# Fitting a minibinder to a DUF6291 domain

How does a small protein cover an exposed strand edge when the surfaces around it are hydrophobic in one place and positively charged in another? Backbone groups need hydrogen-bond partners, while the neighbouring side chains differ in what they can comfortably bury. That was the problem posed by this site on a DUF6291 domain-containing protein from Alistipes. All structures and outcomes described here were computed, and none was tested experimentally.

Target sequence: MNKRNSFVFYRSFRVAMEGLLPSEYQMFMNAIVVYGLDRTLPDLPPELSRIFYDYCYPQLEADWVKWERRQSRKGGTR

Starting binder, 69 residues: SSFRFEEPEGGLPGLLEVDGQPYAMVPLAEAADVEAAEEIDEEEAEAVEYIVTKDSEALRRARAAAEAQ

In the starting model, the binder's fourth strand paired with the target's strand around Phe7 and Phe9. Its first three strands covered the target helix carrying Met29 and Val33, and its first helix lay near target Lys66 and Arg70. Each variant was made from the current lead, initially this design, and compared with it.

## The hydrophobic face and the basic helix

The first variant combined p.Phe3Leu, p.Leu16Ile and p.Tyr50Glu, and predicted binding was greatly reduced. Binder Phe3 had rested against target Tyr25, Gln26 and Met29, whereas leucine found no lasting partner. Ile16 still reached target Met29. Glu50 kept the backbone pairing with target Phe9 but lost the tyrosine's side-chain contact. Either missing ring could have contributed.

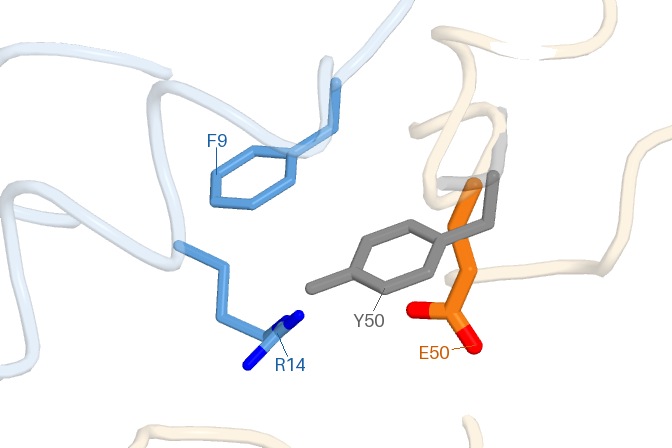
The p.Tyr50Glu substitution near target Phe9 and Arg14, with the old side chain in gray, the new in orange and target residues in blue. Only one of the repeated predictions is pictured each time, with dashes for its possible hydrogen bonds; only those that persist from model to model count as bonds in the text.

With p.Glu39Val, p.Val48Asp and p.Thr53Val, computed binding went down sharply. On the target's basic helix, Val39 traded a salt bridge to Arg73 for packing. Asp48 paired with target Arg11 but gave up the valine's contacts with target Val8 and Tyr10, and Val53 lacked the hydroxyl that had bonded to the backbone of target Asn5. Several nearby backbone hydrogen bonds also disappeared, suggesting a loosened strand pairing.

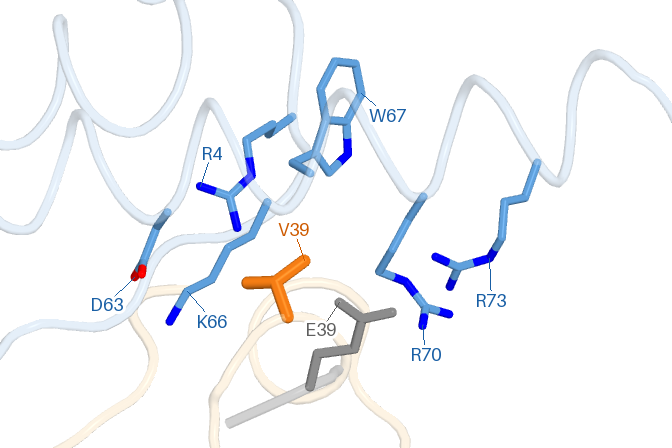
The p.Glu39Val substitution among target Asp63, Lys66, Trp67, Arg70 and Arg73.

The pair p.Glu39Asp and p.Lys54Thr improved predicted binding. The shorter Asp39 formed its salt bridge with target Arg70 instead of Arg73, and its backbone bonded to target Lys66. Thr54 lost the lysine's packing against target Asn5 and Leu37, but kept the backbone pairing and added a hydrogen bond to the Asn5 backbone. Either change might explain the gain, and both passed into the new lead.

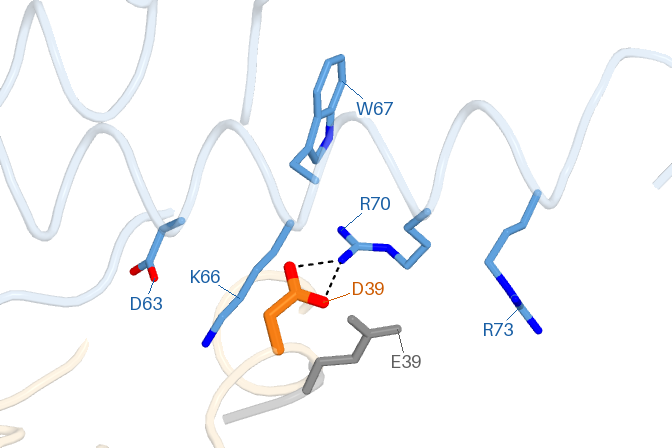
The p.Glu39Asp substitution beside target Lys66, Arg70 and Arg73.

Next came p.Val18Leu alone, which was predicted to bind more tightly. In the current lead, this valine on the binder's second strand reached only target Asn30, while leucine extended to Met29 and Val33 as well. Binder Phe5 also picked up target Met17. The extra carbon probably filled space against the hydrophobic helix, and Leu18 was carried forward.

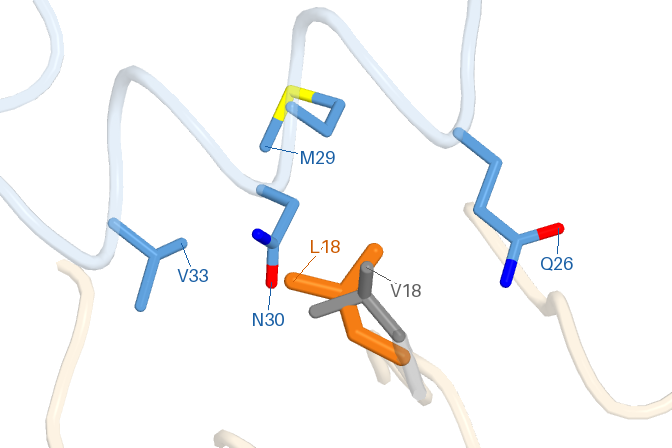
The p.Val18Leu substitution facing target Gln26, Met29, Asn30 and Val33.

A variant carrying p.Phe3His and p.Glu7Tyr was much less likely to bind, by the model. The smaller, more polar His3 did not hold the phenylalanine's place against target Tyr25 and Gln26. Tyr7, in a binder loop, lay against target Arg14 but could not replace the glutamate's salt bridge. Packing and charge pairing were lost together, so their costs could not be separated.

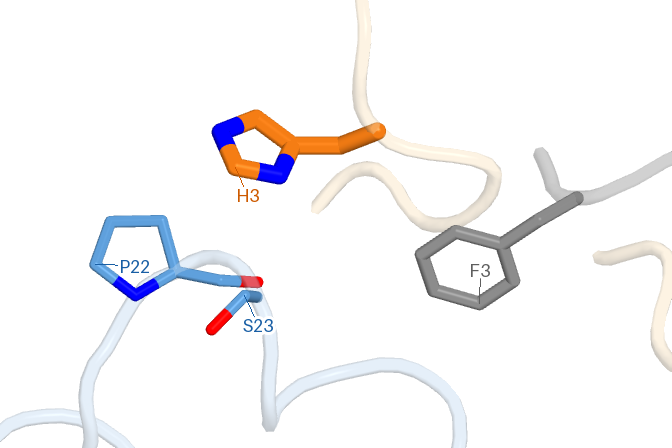
The p.Phe3His substitution near target Pro22 and Ser23, with the old binder laid onto the new pose.

## Along the paired strands

Predicted binding was essentially unchanged by p.Ala47Asn with p.Glu49Asp. Asn47, in the binder's second helix, kept the backbone bond to target Arg11 and added another hydrogen bond to it. Asp49 retained the pairing with target Phe9 and the salt bridge to Arg14, but lost the glutamate's contacts with Tyr10 and Arg11. Gain and loss may have cancelled, and the lead stayed as it was.

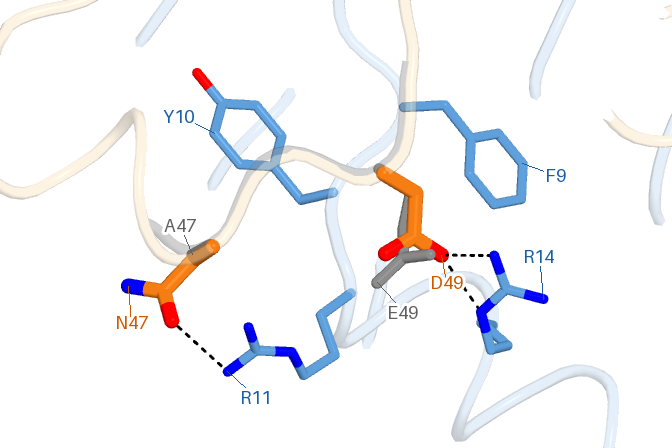
The p.Glu49Asp and p.Ala47Asn substitutions beside target Phe9, Tyr10, Arg11 and Arg14.

Combining p.Leu18Phe and p.Glu49Gln also left computed binding about level, and neither was kept. Phe18 covered the same target residues as leucine, plus Gln26. Gln49 preserved the glutamate's packing and backbone pairing without its salt bridges to target Arg11 and Arg14. The charge at binder position 49 therefore seemed dispensable, at least alongside the larger residue at 18.

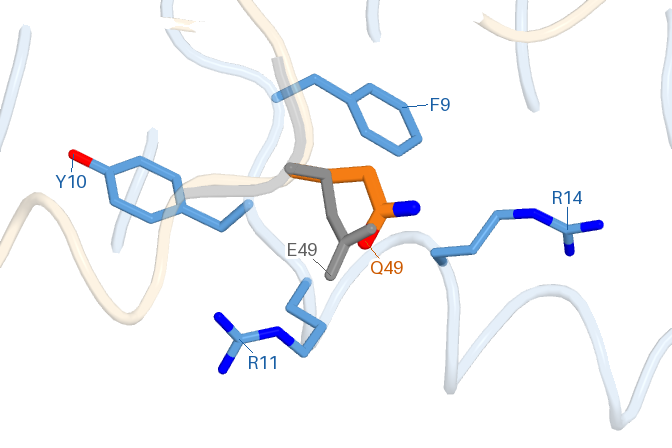
The p.Glu49Gln substitution near target Phe9, Tyr10, Arg11 and Arg14.

Introducing p.Phe5Leu and p.Leu16Pro made a far poorer predicted binder. Binder Phe5 had contacted target Met17 and Met29, and Leu16 had also touched Met29, but neither replacement stayed in contact with the target. Methionine packs well against aromatic rings, and proline removes a backbone NH that a strand normally needs, so both the contact surface and its supporting sheet may have suffered.

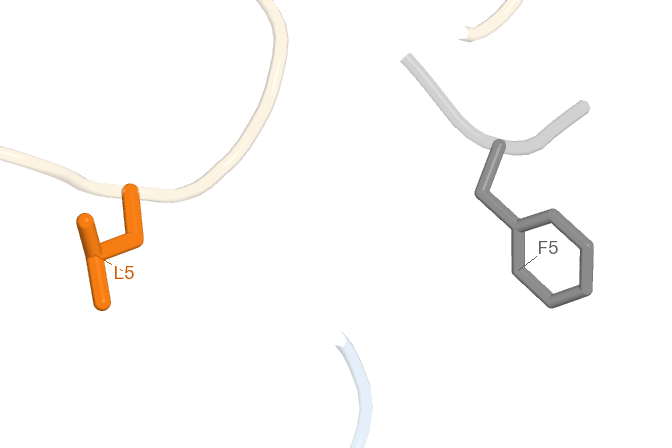
The p.Phe5Leu substitution, with the old binder laid onto the new pose and no target residue close enough to be drawn.

When p.Glu35Tyr was paired with p.Glu49Asp, predicted binding was reduced. Binder Glu35 had made a salt bridge to target Arg70 and a hydrogen bond to Gln71. Tyrosine made neither, and neighbouring Ala36 lost its hold on target Ser6 and Phe7. Asp49 kept the backbone pairing and the bridge to target Arg14. Because it had been tolerated earlier, Tyr35 was the likelier cause, though not an isolated one.

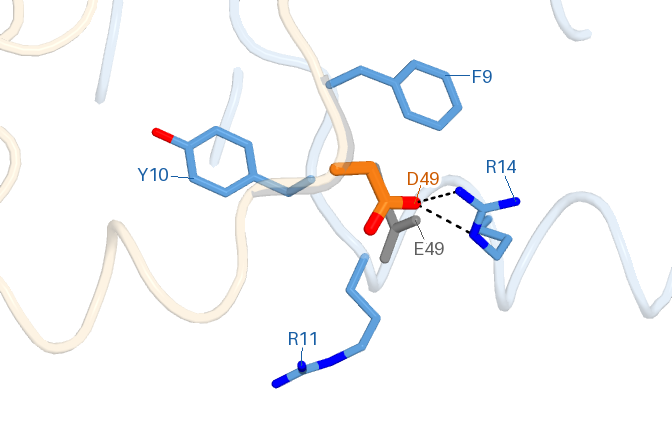
The p.Glu49Asp substitution next to target Phe9, Tyr10, Arg11 and Arg14.

The single substitution p.Tyr50His was predicted to bind more weakly. Histidine retained both the backbone pairing and the side-chain contact with target Phe9, although binder Phe5 lost target Met17. The contacts at position 50 did not explain the decline, but a smaller, more polar ring may have suited these hydrophobic surroundings less well.

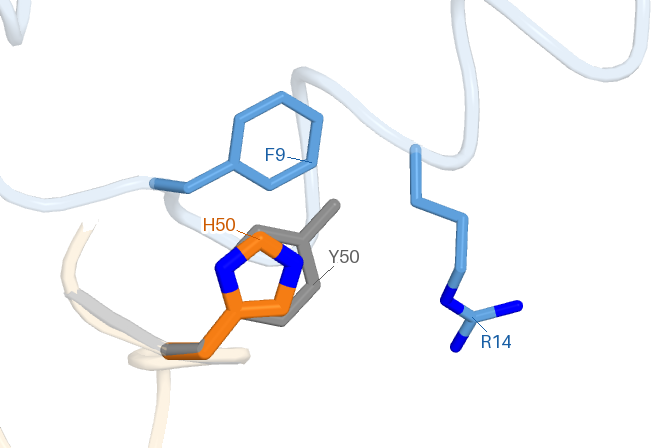
The p.Tyr50His substitution beside target Phe9 and Arg14.

Computed binding also went down with p.Phe3Tyr, p.Asp39Glu and p.Val52Leu. Tyr3 kept the phenylalanine's contacts and added target Met29, yet binder Phe5 lost both target methionines. Glu39 switched its salt bridge from target Arg70 back to Arg73. Leu52 remained paired with target Phe7, but its side chain left Phe9 for Leu37. No one change could be blamed.

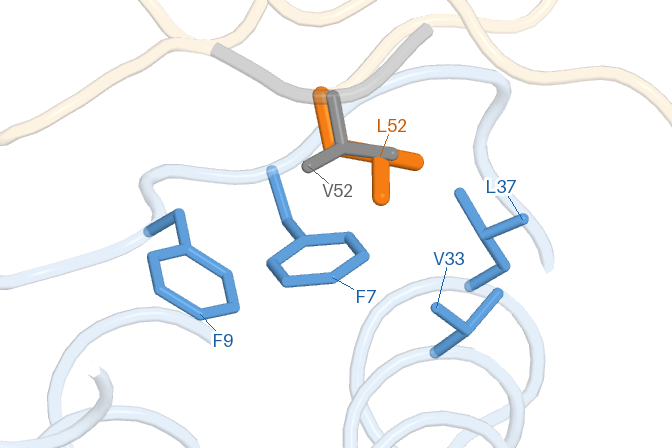
The p.Val52Leu substitution among target Phe7, Phe9, Val33 and Leu37.

## The binder's helices and loops

The combination of p.Glu30Gln, p.Ala37Tyr and p.Ala47Val gave a better predicted binder. Binder positions 30 and 37 had no persistent contact with the target before or after. Val47 kept the backbone bond to target Arg11 and added packing against it, while binder Glu35 and Asp39 gained salt bridges to target Arg4. The valine offered the most direct explanation, but the others may have helped position the first helix. All three entered the lead.

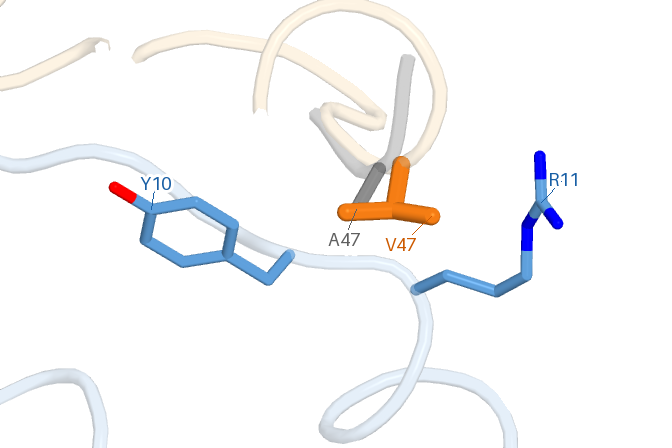
The p.Ala47Val substitution next to target Tyr10 and Arg11.

With p.Glu7Trp and p.Thr53Trp, the binder was predicted to bind far more weakly. Trp7 spread across target Phe9, Arg14 and Met17, at the price of the salt bridge to Arg14. Trp53 lay against target Asn5 and Ser6, but lost the threonine's hydrogen bond to the Asn5 backbone. Added bulk apparently did not make up for these specific polar interactions.

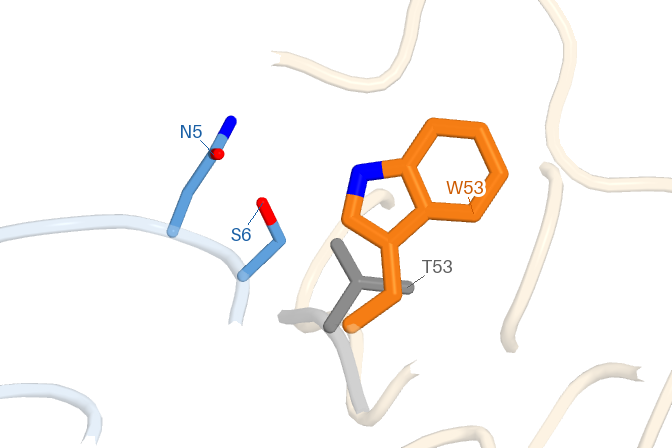
The p.Thr53Trp substitution beside target Asn5 and Ser6.

A large fall in computed binding followed p.Glu7Asp with p.Ile40Gly. Asp7 kept the charge but seemed too short to reach target Arg14. Ile40, in the loop between the binder's helices, had rested on target Val8, whereas glycine only grazed Val8 and Tyr10. Glycine may also have made that loop more flexible.

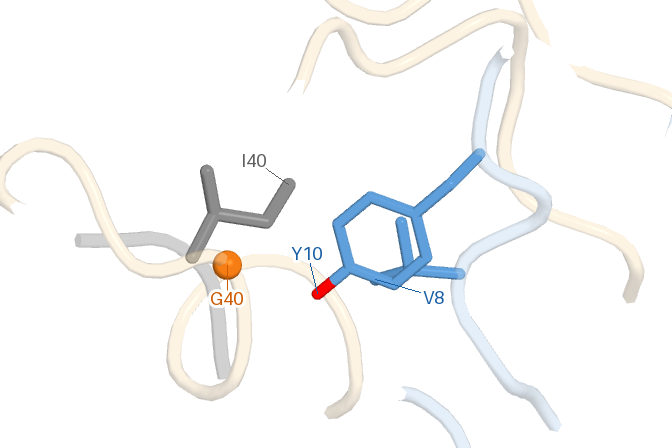
The p.Ile40Gly substitution near target Val8 and Tyr10.

On its own, p.Ile40Lys reduced predicted binding. Lysine left target Val8 and merely brushed Tyr10, and binder Glu35, Glu44 and Glu46 each lost a polar interaction. Together with the glycine variant, this suggested that the position needed a hydrophobic side chain against target Val8. A positive charge near target Lys66 may have added to the cost.

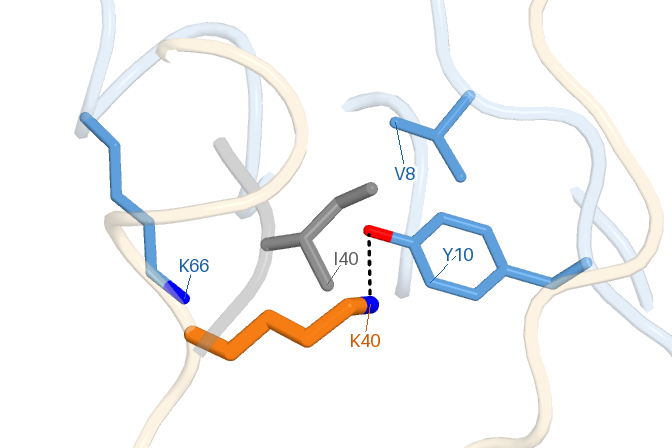
The p.Ile40Lys substitution with target Val8, Tyr10 and Lys66.

The p.Asp39Gln variant was less likely to bind, by the model. The aspartate had formed salt bridges with target Arg4 and Arg70, despite lying close to the like charge of Asp63. Glutamine hydrogen-bonded to all three, but binder Glu35 lost its own bridges to both arginines. A short acidic side chain thus appeared to organize this cluster better than a longer, neutral one.

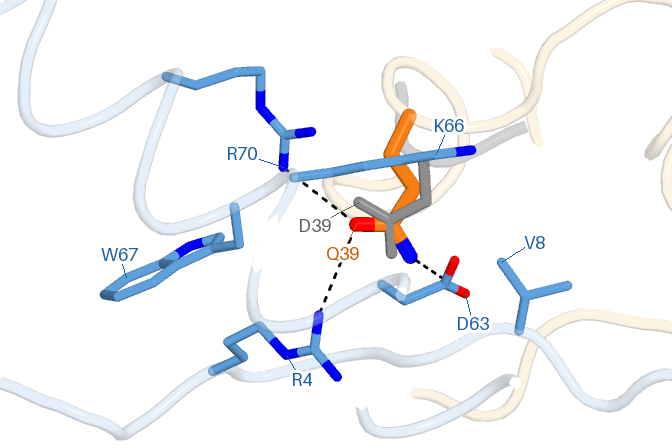
The p.Asp39Gln substitution among target Arg4, Asp63, Lys66 and Arg70.

## The sheet and the arginine cluster

Together, p.Phe5Asn, p.Glu49Met and p.Ile51Asp greatly reduced predicted binding. Asn5 of the binder lost target Met17 and Met29. The pose shifted and the strands changed register, with Met49 pairing to target Phe7 instead of Phe9. Asp51 paired with target Asn5, abandoning the isoleucine's contact with Val8. Rearranging the hydrophobic and polar side chains probably removed what had favored the original alignment.

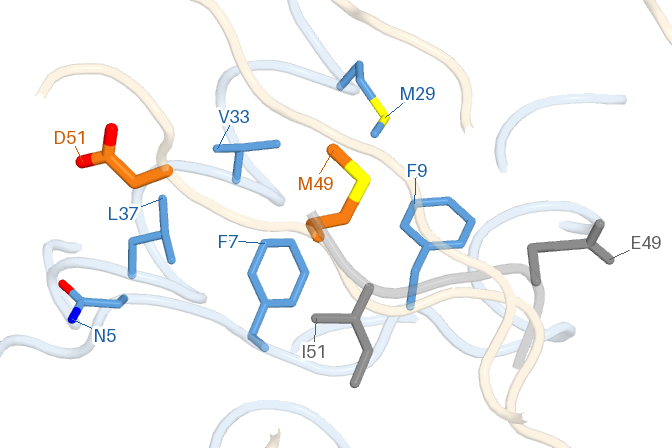
The p.Glu49Met and p.Ile51Asp substitutions near target Asn5, Phe7, Phe9 and Met29, with the old binder laid onto the new pose.

The set p.Phe3Ile, p.Phe5Met and p.Glu35Pro yielded a poorer predicted binder. Ile3 still covered target Tyr25 and Gln26 and added Met29, while Met5 kept target Met29 but lost Met17. Pro35 bonded to target Arg70 through its backbone, without the glutamate's salt bridges to Arg4 and Arg70. Keeping the first strand hydrophobic was not enough in this combination.

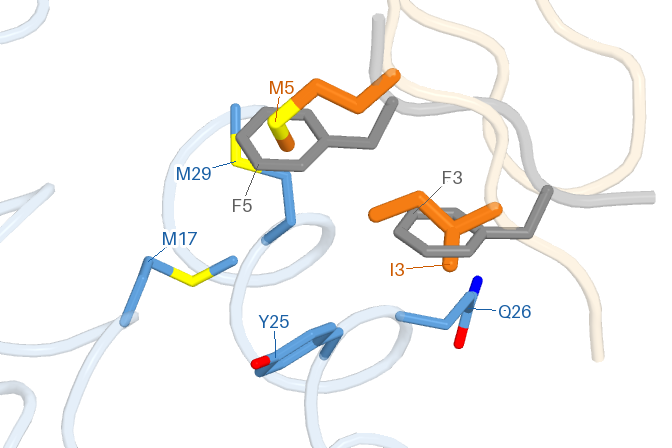
The p.Phe3Ile and p.Phe5Met substitutions facing target Met17, Tyr25, Gln26 and Met29.

For p.Glu35Asn, p.Asp39Leu and p.Asp55Met, computed binding dropped steeply. Binder Asn35 hydrogen-bonded to target Asn5, and Leu39 lay against target Lys66 and Trp67, but both positions lost their salt bridges to Arg4 and Arg70. Met55 gave up the aspartate's faint contact with target Asn5. Removing three acidic groups from a binder facing so basic a surface was a plausible cause.

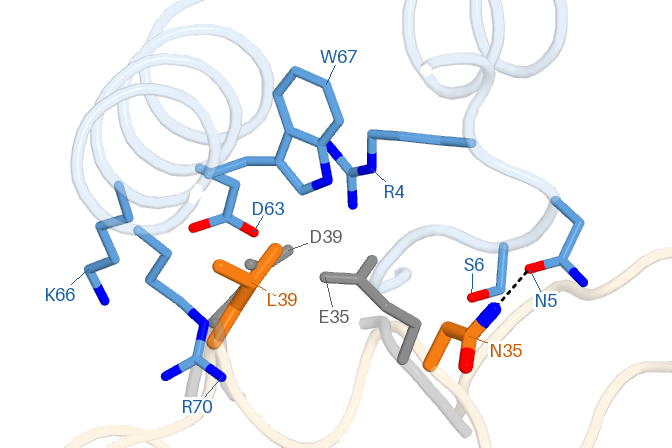
The p.Asp39Leu and p.Glu35Asn substitutions near target Arg4, Asn5, Lys66, Trp67 and Arg70.

## What the target wants from a binder

The best design carried p.Val18Leu, p.Glu30Gln, p.Ala37Tyr, p.Glu39Asp, p.Ala47Val and p.Lys54Thr. It was a far better predicted binder than the start, with a confidently modelled interface.

Final binder: SSFRFEEPEGGLPGLLELDGQPYAMVPLAQAADVEAYEDIDEEEAEVVEYIVTTDSEALRRARAAAEAQ

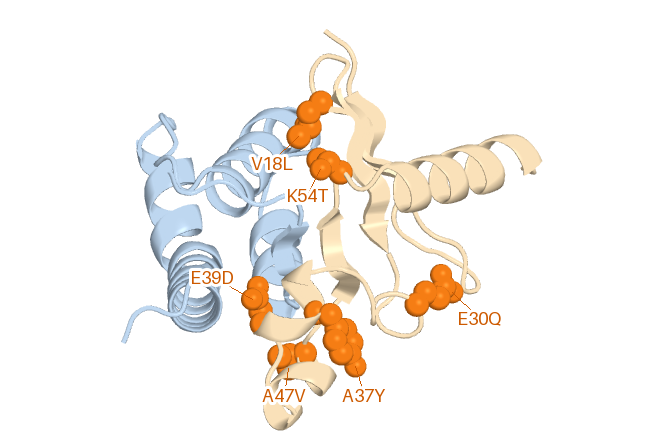
The final complex, with the target in pale blue, the binder in pale orange and side chains that differ from the start as orange spheres.

The predictions favored a binder strand running in register along target Asn5 to Phe9, with Tyr50 and Val52 against the target's phenylalanines and threonines at 53 and 54 bonding to its backbone. They favored hydrophobic cover for target Val8 from binder Ile40, Val48 and Ile51. Over the target surface formed by Met17, Tyr25, Met29 and Val33, they favored binder Phe3, Phe5, Leu16 and Leu18.

Around this core, the predictions favored acids of suitable length: binder Glu7 for target Arg14, and Glu35 and Asp39 for target Arg4 and Arg70. Binder position 49 appeared more forgiving, accepting aspartate or glutamine in combination with other changes.

The model argued against replacing the binder's interface rings with smaller or polar groups, neutralizing the acids of its first helix, putting charge against target Val8, placing proline in a strand, or trading polar bonds for bulk. Much of this rested on combined substitutions, and the clearest single-position evidence was for Leu18, Asp39, Ile40 and Tyr50.